User: The target is a tetratricopeptide repeat protein from Desulfovibrionales, possibly just one domain of it.

Its sequence is: MDMDKDVASAIVLERCNCYDSALEAAKKALIKDELPPDQIQATRDVVRSLGALYYKQNCLEKILECYHLLQDISPEDPEKKMDQPEIRVKLRSDLHDMFKALEDIPENEGKNQEQLLGEAVTMLVLNYSANQEIRNLILEKAEKVFSDHKKTVKESS

The starting minibinder, 83 residues long, is: SDEIQKLNEEMAAPLLEMFEAVKDGDKEKYYENKAKFFEKLEELKKVVASMPEEEKEEAMYEMEEAEKKNLELVAYLDEKLAQ

The predicted pose of the binder on its target:
């Protein structure tokens, strides 16, 4: 059994209802470059289950963290990647230079530009979610991603 | 509740030791931690059974789902240890 320690931790902690600890273990596992695909997929399955549980708790910040960790996986087939629409933008050179500097800080080791941008978009969505109508819209979209996964697991038991 | 959260964490620790024991082929460590996991599960069941009725139904559901998943994991680990 060659399972990565953070992958095993994510699996065990989720199964023991230690949600926050499981999410932290999943984050540590998913930034590693060297994980076998089946271990990446197993960890992302944990993240989907956590997202469903955080949705039940109405914890938007944790829901968005789970959604960001799954952004490249189809909700219907975990072995297929989601469509990732491309957005091209022009940034002022000073903003571009500041963003590039974030790639070099130790806390971002192992993160690529897409992951850093996903974090920035998540923070922006959270800022707007102070408005209740916008929060409800975000929760409705998260419901489609996470609630169907929860229903499938509950019915199979 | 803080007591349920503590017991959940205390159940996770022996399961993780069981993973390491399978990796190392260490049957003594494996069965020691398997016994510890089930001891903590029984403690959790007692805590949930003593909860106020308003909170008990949800806590029992969550505990029963966790028990099902963990018994499946233990069966998987039993099989791997035998290999």
């Amino acid at each position: 059994m060659d399972m990565d320690k953070d992958v095993a931790s994510a699996i065990v902690l989720e199964r023991c209802n230690c949600y926050d600890s499981a999410l932290e273990a999943a984050k540590k596992a998913l930034i590693k470059d060297e994980l076998p695909p089946d271990q990446i997929q197993a960890t992302r399955d944990v993240v989907r289950s956590l997202g469903a549980l955080y949705y039940k708790q109405n914890c938007l910040e944790k829901i968005l963290e789970c959604y960001h960790l799954l952004q490249d996986i189809s909700p219907e087939d975990p072995e297929k990647k989601m469509d990732q629409p491309e957005i091209r933008v022009k940034l002022r050179s000073d903003l571009h230079d500041m963003f590039k500097a974030l790639e070099d800080i130790p806390e971002n080791e192992g993160k690529n530009q897409e992951q850093l941008l996903g974090e920035a978009v998540t923070m922006l969505v959270l800022n707007y979610s102070a408005n209740q109508e916008i929060r409800n819209l975000i929760l409705e979209k998260a419901e489609k991603v996470f609630s169907d996964h929860k229903k499938t697991v509950k019915e199979s038991s | 509740s803080d007591e349920i959260q503590k017991l959940n964490e205390e159940m996770a620790a022996p399961l993780l030791e069981m993973f390491e024991a399978v990796k190392d082929g260490d049957k003594e460590k494996y069965y020691e931690n398997k016994a510890k996991f089930f001891e903590k599960l029984e403690e959790l069941k007692k805590v949930v059974a003593s909860m106020p009725e308003e909170e008990k139904e949800e806590a029992m559901y969550e505990m029963e789902e966790a028990e099902k998943k963990n018994l499946e994991l233990v069966a998987y680990l039993d099989e791997k240890l035998a290999q």

Where does it sit?

Reply: It lies near the target's N-terminus, at a site including helical A8, S9, V12, E14, R15 and C16 and loop residues M1, M3, N17 and C18. The binder meets it with helices 1 and 3. Every structure here is computed, and every gain, loss or tie is an estimate rather than a measurement.

User: All substitutions are in the binder, and the starting design is the current lead. What about E65->D, A66->G and K68->F in helix 3? Only A66 reaches the target, grazing R15 and N17.

Reply: This mutant is predicted to be deleterious. D65 and F68 find no steady partner, and G66 only brushes target R15. Glycine and aspartate both favor helices less than the residues they replace, which may be the cost.

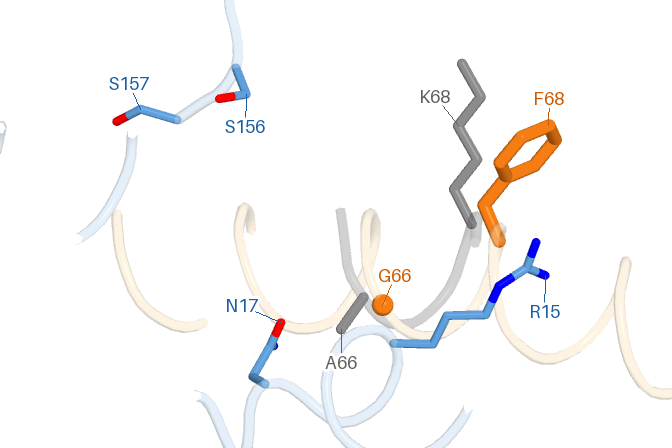
A66->G and K68->F near target R15 and N17, with old side chains gray, new ones orange and target residues blue. Here and below, any dashes link polar atoms that lie close in one sampled model; the discussion ignores those that don't recur across predictions.

User: What about N8->S, A66->E and L73->Q? N8 in helix 1 rests against target C16, A66 grazes R15 and N17, and L73 in helix 3 lies along R15.

Reply: The prediction is strongly deleterious. E66 meets target N17 and Q73 hydrogen-bonds to R15, but S8 hardly reaches C16, and binder K69 loses its backbone hydrogen bond with R15. The new polar contacts apparently cannot replace the original fit.

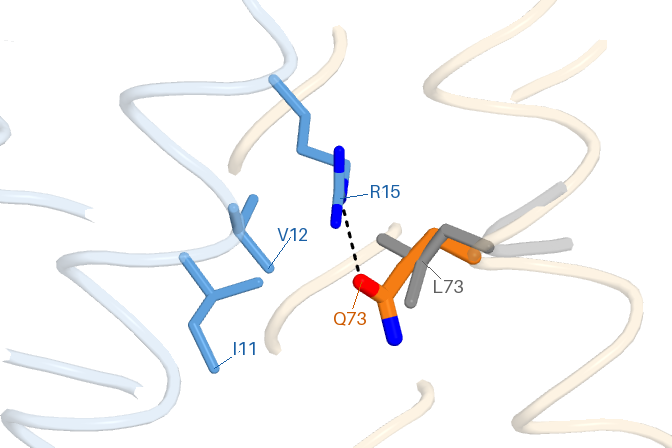
L73->Q beside target I11, V12 and R15.

User: And E62->F with K80->E, both in helix 3? E62 has a backbone hydrogen bond with target N17, and K80 touches M1.

Reply: The pair is predicted to be beneficial and becomes the current lead. Both contacts persist, and binder V22 now touches target M1. A backbone bond can survive a new side chain, but the contacts do not reveal which substitution helps.

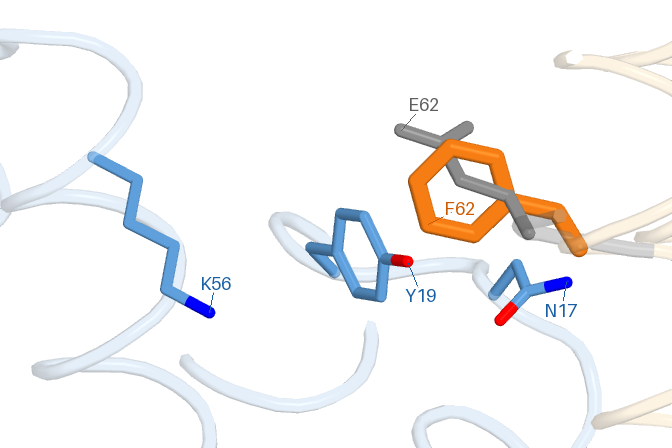
E62->F near target N17, Y19 and K56.

User: How about A12->G, L73->A and E80->Q? A12 in helix 1 sits against target C16, L73 against R15 and E80 against M1.

Reply: This is predicted to be strongly deleterious, with no reliable placement of the binder. Shrinking A12 and L73 probably strips nonpolar surface from both contacting helices.

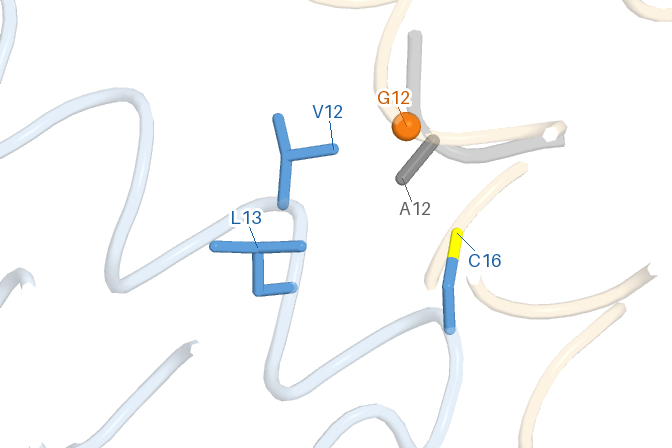
A12->G near target V12, L13 and C16, overlaid on the current lead's pose.

User: What happens with N8->L, E20->Q and F62->N? N8 contacts target C16, E20 in helix 1 skims K5, and F62 has the backbone bond with N17.

Reply: A strongly deleterious effect is predicted. L8 contacts target N17 instead of C16, binder M11 also leaves C16, and neither Q20 nor N62 holds a steady contact. The fit around C16 and N17 seems disturbed.

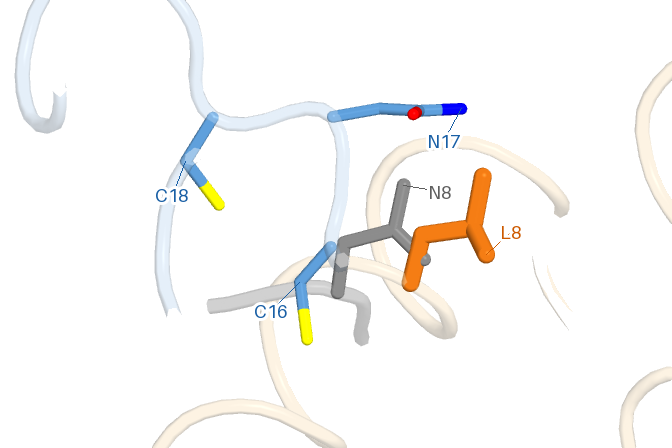
N8->L beside target C16, N17 and C18.

User: Consider M11->L, K69->H and L73->V. M11 in helix 1 touches target C16. K69 in helix 3 forms a salt bridge with E14 and a backbone hydrogen bond with R15, which both it and L73 lean against.

Reply: The mutant is predicted to be deleterious. The contacts with target C16 and R15 survive, while the salt bridge goes. That loss may not be the cause, since valine is also shorter than leucine and less suited to a helix.

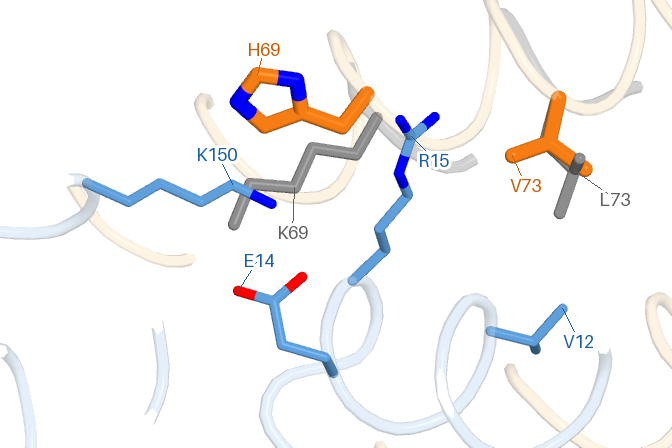
K69->H and L73->V near target V12, E14 and R15.

User: What of L16->R, Y61->Q and L77->D? L16 in helix 1 covers target S9 and V12. In helix 3, Y61 has no steady partner and L77 touches M1.

Reply: These are predicted to be strongly deleterious, and the binder's position becomes uncertain. Both leucines give way to charged groups, which probably sit poorly against nonpolar target V12 and M1.

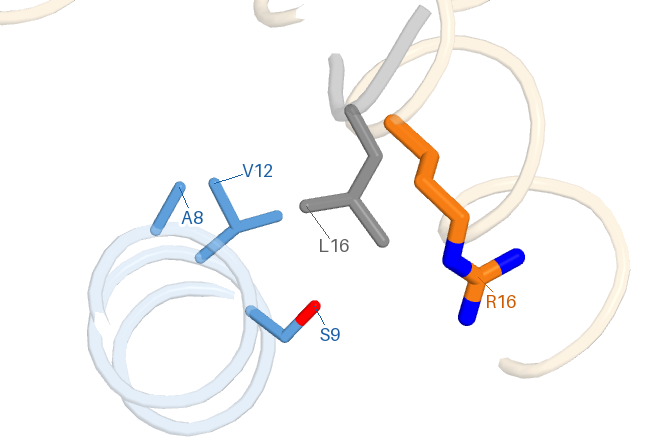
L16->R near target A8, S9 and V12, overlaid on the current lead's pose.

User: Take F19->D, E20->D and Y76->R. F19 in helix 1 nestles among target M1, M3, A8 and V12, E20 skims K5, and Y76 in helix 3 lies against M1.

Reply: The predicted effect is deleterious. D19 only grazes target A8, D20 has no steady partner, and R76 brings positive charge close to R15. Binder K23 gains a hydrogen bond to the target's M3 backbone, but K69 and N70 lose polar links to E14 and R15. Lost aromatic packing and charge repulsion could both contribute.

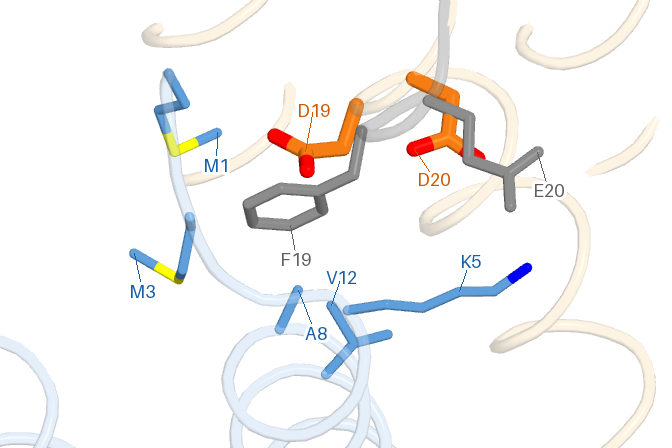
F19->D and E20->D near target M1, M3, K5, A8 and V12.

User: And L16->V with K69->D? L16 covers target S9 and V12, while K69 pairs with E14 and holds R15.

Reply: This pair is predicted to be neutral, so the current lead stays. V16 keeps its target contacts and adds K5. D69 retains the backbone bond with R15 and forms a salt bridge with target K151 instead of E14. The E14 bridge therefore looks replaceable, and a smaller nonpolar residue seems tolerable at 16.

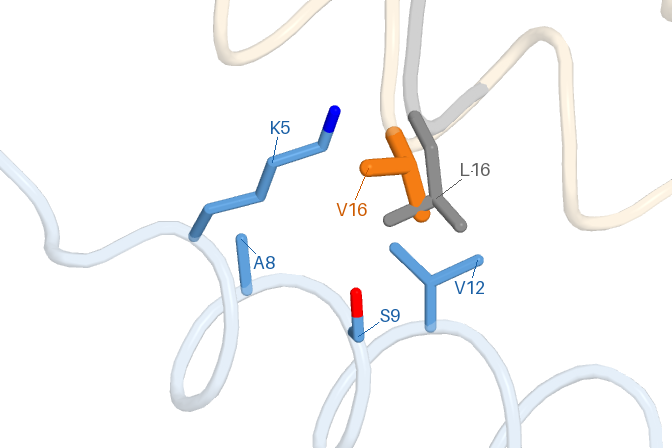
L16->V beside target K5, A8, S9 and V12.

User: What about L15->F, F19->R and E80->K? L15 in helix 1 meets target V12, F19 lies among M1, M3, A8 and V12, and E80 touches M1.

Reply: The outcome is predicted to be strongly deleterious, with no dependable binding arrangement. K80 merely restores the starting residue, so the likelier causes are extra bulk at 15 and a charge on the nonpolar patch.

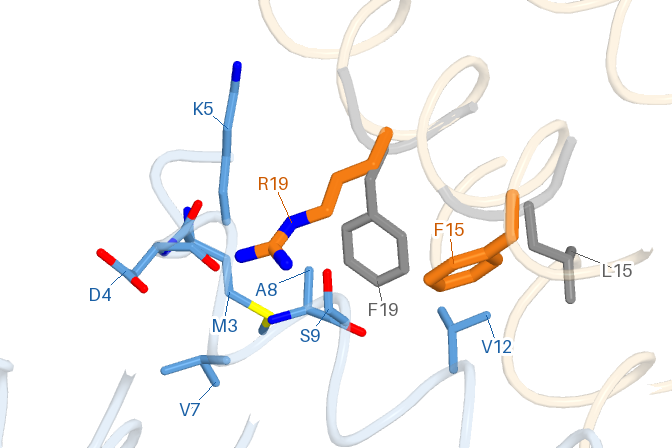
F19->R and L15->F near target M3, A8 and V12, overlaid on the current lead's pose.

User: How do L16->F, E20->Y and L77->Q fare? L16 covers target S9 and V12, E20 skims K5, and L77 touches M1.

Reply: They are predicted to be strongly deleterious. F16 keeps the leucine's partners, but Y20 and Q77 have no steady ones, and binder F19 and Y76 both leave target M1. Binder Y61 and F62 gain contacts elsewhere, suggesting a shift that sacrifices the cluster around M1.

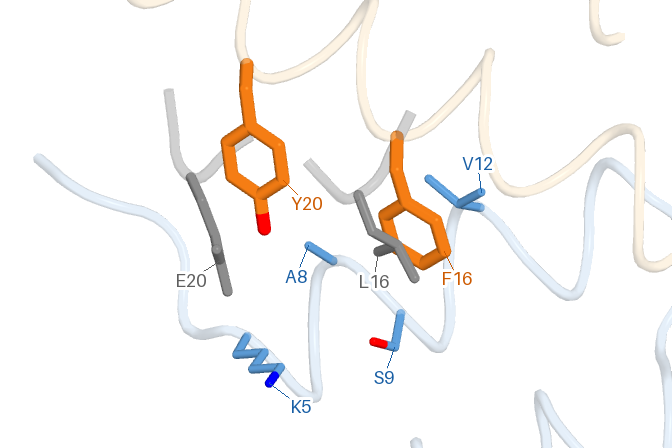
L16->F and E20->Y near target K5, A8, S9 and V12.

User: What about E9->N and Y61->L? E9 in helix 1 rests against target C18, and Y61 has no steady partner.

Reply: The prediction here is strongly deleterious. N9 still touches target C18 and L61 remains unengaged, yet binder M11 loses C16, F19 loses V12, and F62 loses its bond with N17. The substituted residues' own contacts do not explain this wider loosening.

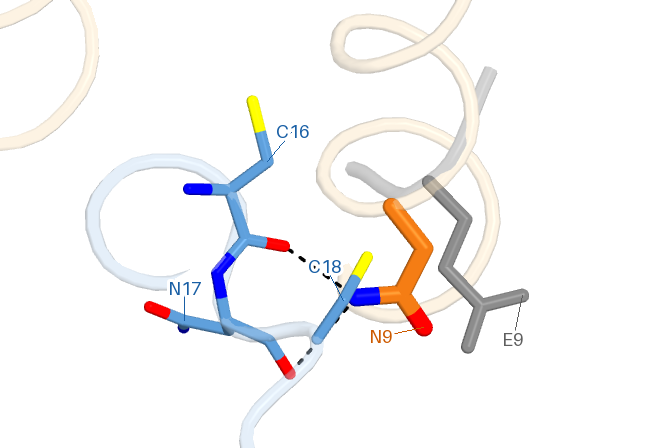
E9->N beside target C16, N17 and C18, with the old binder overlaid on the new pose.

User: Consider F62->E, N70->Q and E80->K. F62 has the backbone bond with target N17, and E80 touches M1. N70 in helix 3 lies against R15 and hydrogen-bonds to its backbone.

Reply: Together they are predicted to be neutral, and the current lead is kept. Q70 preserves both interactions with target R15, K80 touches M1, and E62 only brushes N17. This mutant is simply the starting design plus N70->Q, yet it matches a design that beats the start, which suggests glutamine helps.

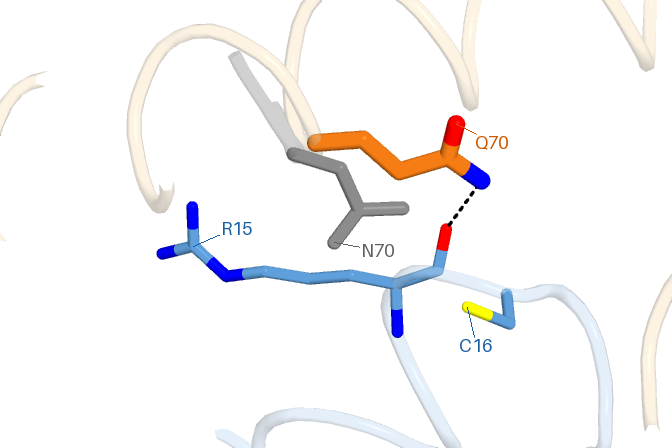
N70->Q beside target R15 and C16.

User: And N8->L, A66->G and L77->I? N8 contacts target C16, A66 grazes R15 and N17, and L77 touches M1.

Reply: This combination is predicted to be strongly deleterious, leaving no trustworthy model of the complex. L8 and G66 each appear in earlier losing mutants, so a poor fit near target C16 or a weakened helix 3 is plausible.

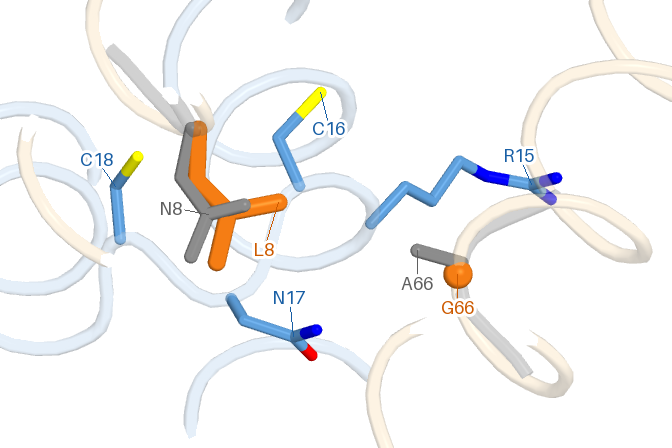
N8->L and A66->G near target R15, C16, N17 and C18, overlaid on the current lead's pose.

User: What happens with L15->R, K23->R and E80->D? L15 meets target V12, K23 in helix 1 skims M1 and D2, and E80 touches M1.

Reply: A strongly deleterious result is predicted, with the binder's placement unresolved. Two substitutions conserve charge, so suspicion falls on binder position 15, where a long, charged side chain would face target V12.

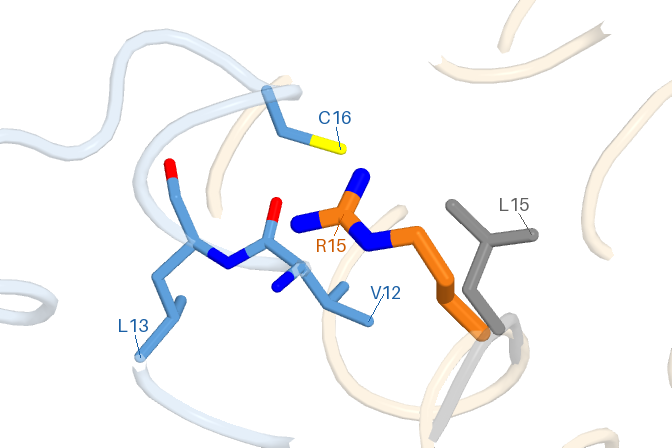
L15->R near target V12, L13 and C16, overlaid on the current lead's pose.

User: How about F19->A, E72->Q and Y76->F? F19 lies among target M1, M3, A8 and V12, E72 in helix 3 grazes R15, and Y76 touches M1.

Reply: The mutant is predicted to be strongly deleterious. F76 still meets target M1, but A19 and Q72 make no steady contact, and binder V22 and E80 lose M1. Binder N8 gains a hydrogen bond to the C16 backbone, though alanine is probably too small to replace the ring at 19.

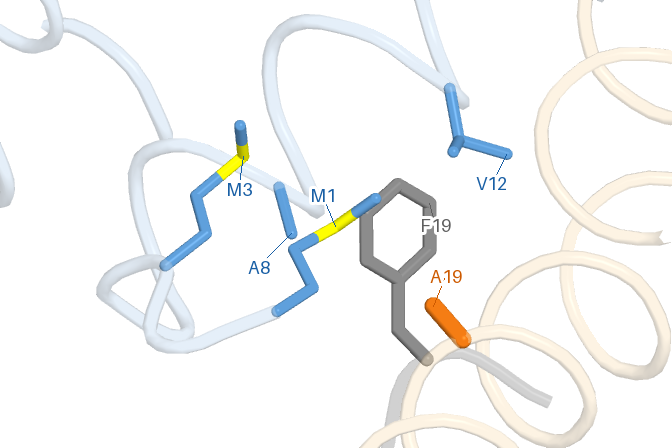
F19->A near target M1, M3, A8 and V12.

User: What of M11->G and Y61->S? M11 touches target C16, while Y61 has no steady partner.

Reply: These are predicted to be strongly deleterious. G11 scarcely reaches target C16, S61 stays unengaged, and binder E80 loses M1. Removing two large side chains and putting glycine in a helix may undermine the binder's own structure.

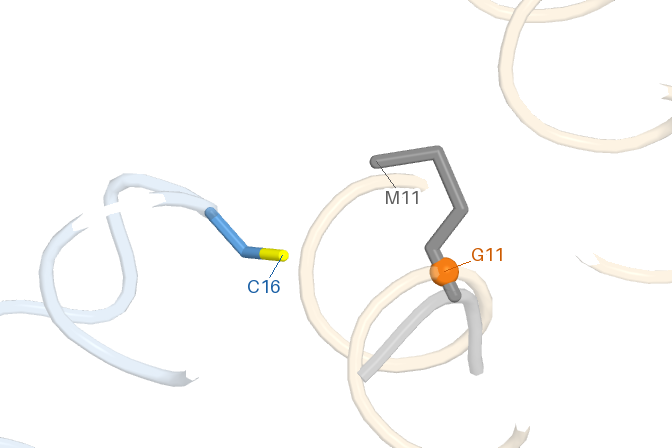
M11->G beside target C16.

User: What about V22->I, E32->A and N70->Q? V22 in helix 1 touches target M1, E32 in helix 2 has no steady partner, and N70 lies against R15 and bonds to its backbone.

Reply: This mutant is predicted to be beneficial and becomes the current lead. Q70 keeps both interactions with target R15, I22 only brushes M1, and A32 is unengaged, while binder E9 and M11 lose C18 and C16. The contacts do not explain the gain, although it fits the earlier evidence for Q70.

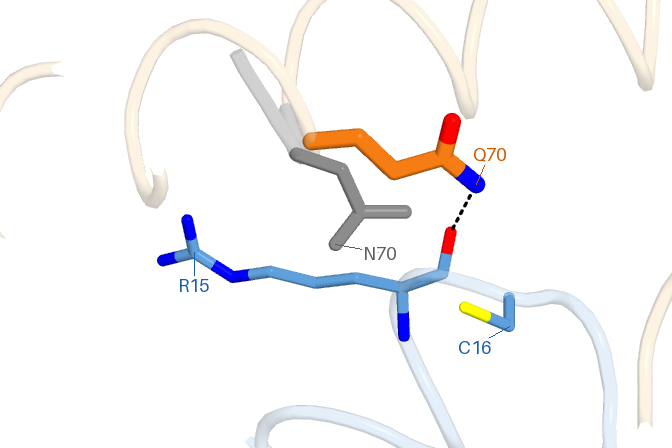
N70->Q next to target R15 and C16.

User: Which design is best overall?

Reply: That last mutant, which carries V22->I, E32->A, E62->F, N70->Q and K80->E. It is predicted to be far better than the start, with a confidently modelled interface.

Its sequence is: SDEIQKLNEEMAAPLLEMFEAIKDGDKEKYYANKAKFFEKLEELKKVVASMPEEEKEEAMYFMEEAEKKQLELVAYLDEELAQ

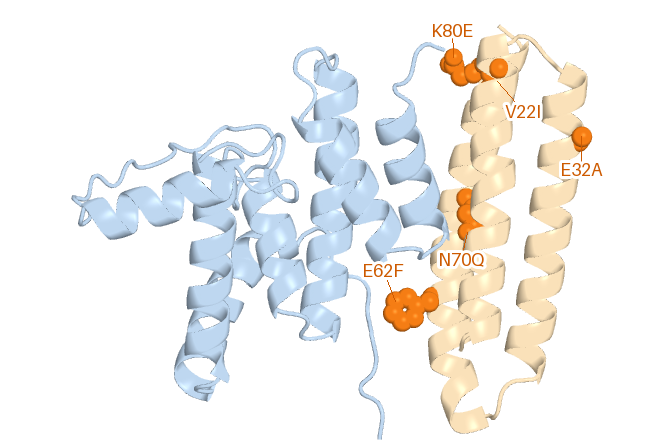
The whole final complex, with the target pale blue, the binder pale orange and side chains that differ from the start as orange spheres.

User: So what does this target want from a binder?

Reply: The predictions favor nonpolar cover for target M1, M3, A8 and V12. That means leucine at binder position 15, leucine or valine at 16 and an aromatic ring at 19, with Y76 and L77 against M1. Near target C16, they favor keeping N8 and A12.

Along target R15, they favor L73, glutamine at 70 to bond with the backbone, and a preserved backbone bond from 69, where either charge can find a partner. The best design also has F62 beside target N17 and E80 beside M1, though their separate contributions are unknown.

Since substitutions come in groups, most individual preferences are inferences. The predictions argue against charges on the nonpolar patch, bulkier residues at 15 or 16, glycine within the helices, and replacing Y61 despite its lack of steady target contact.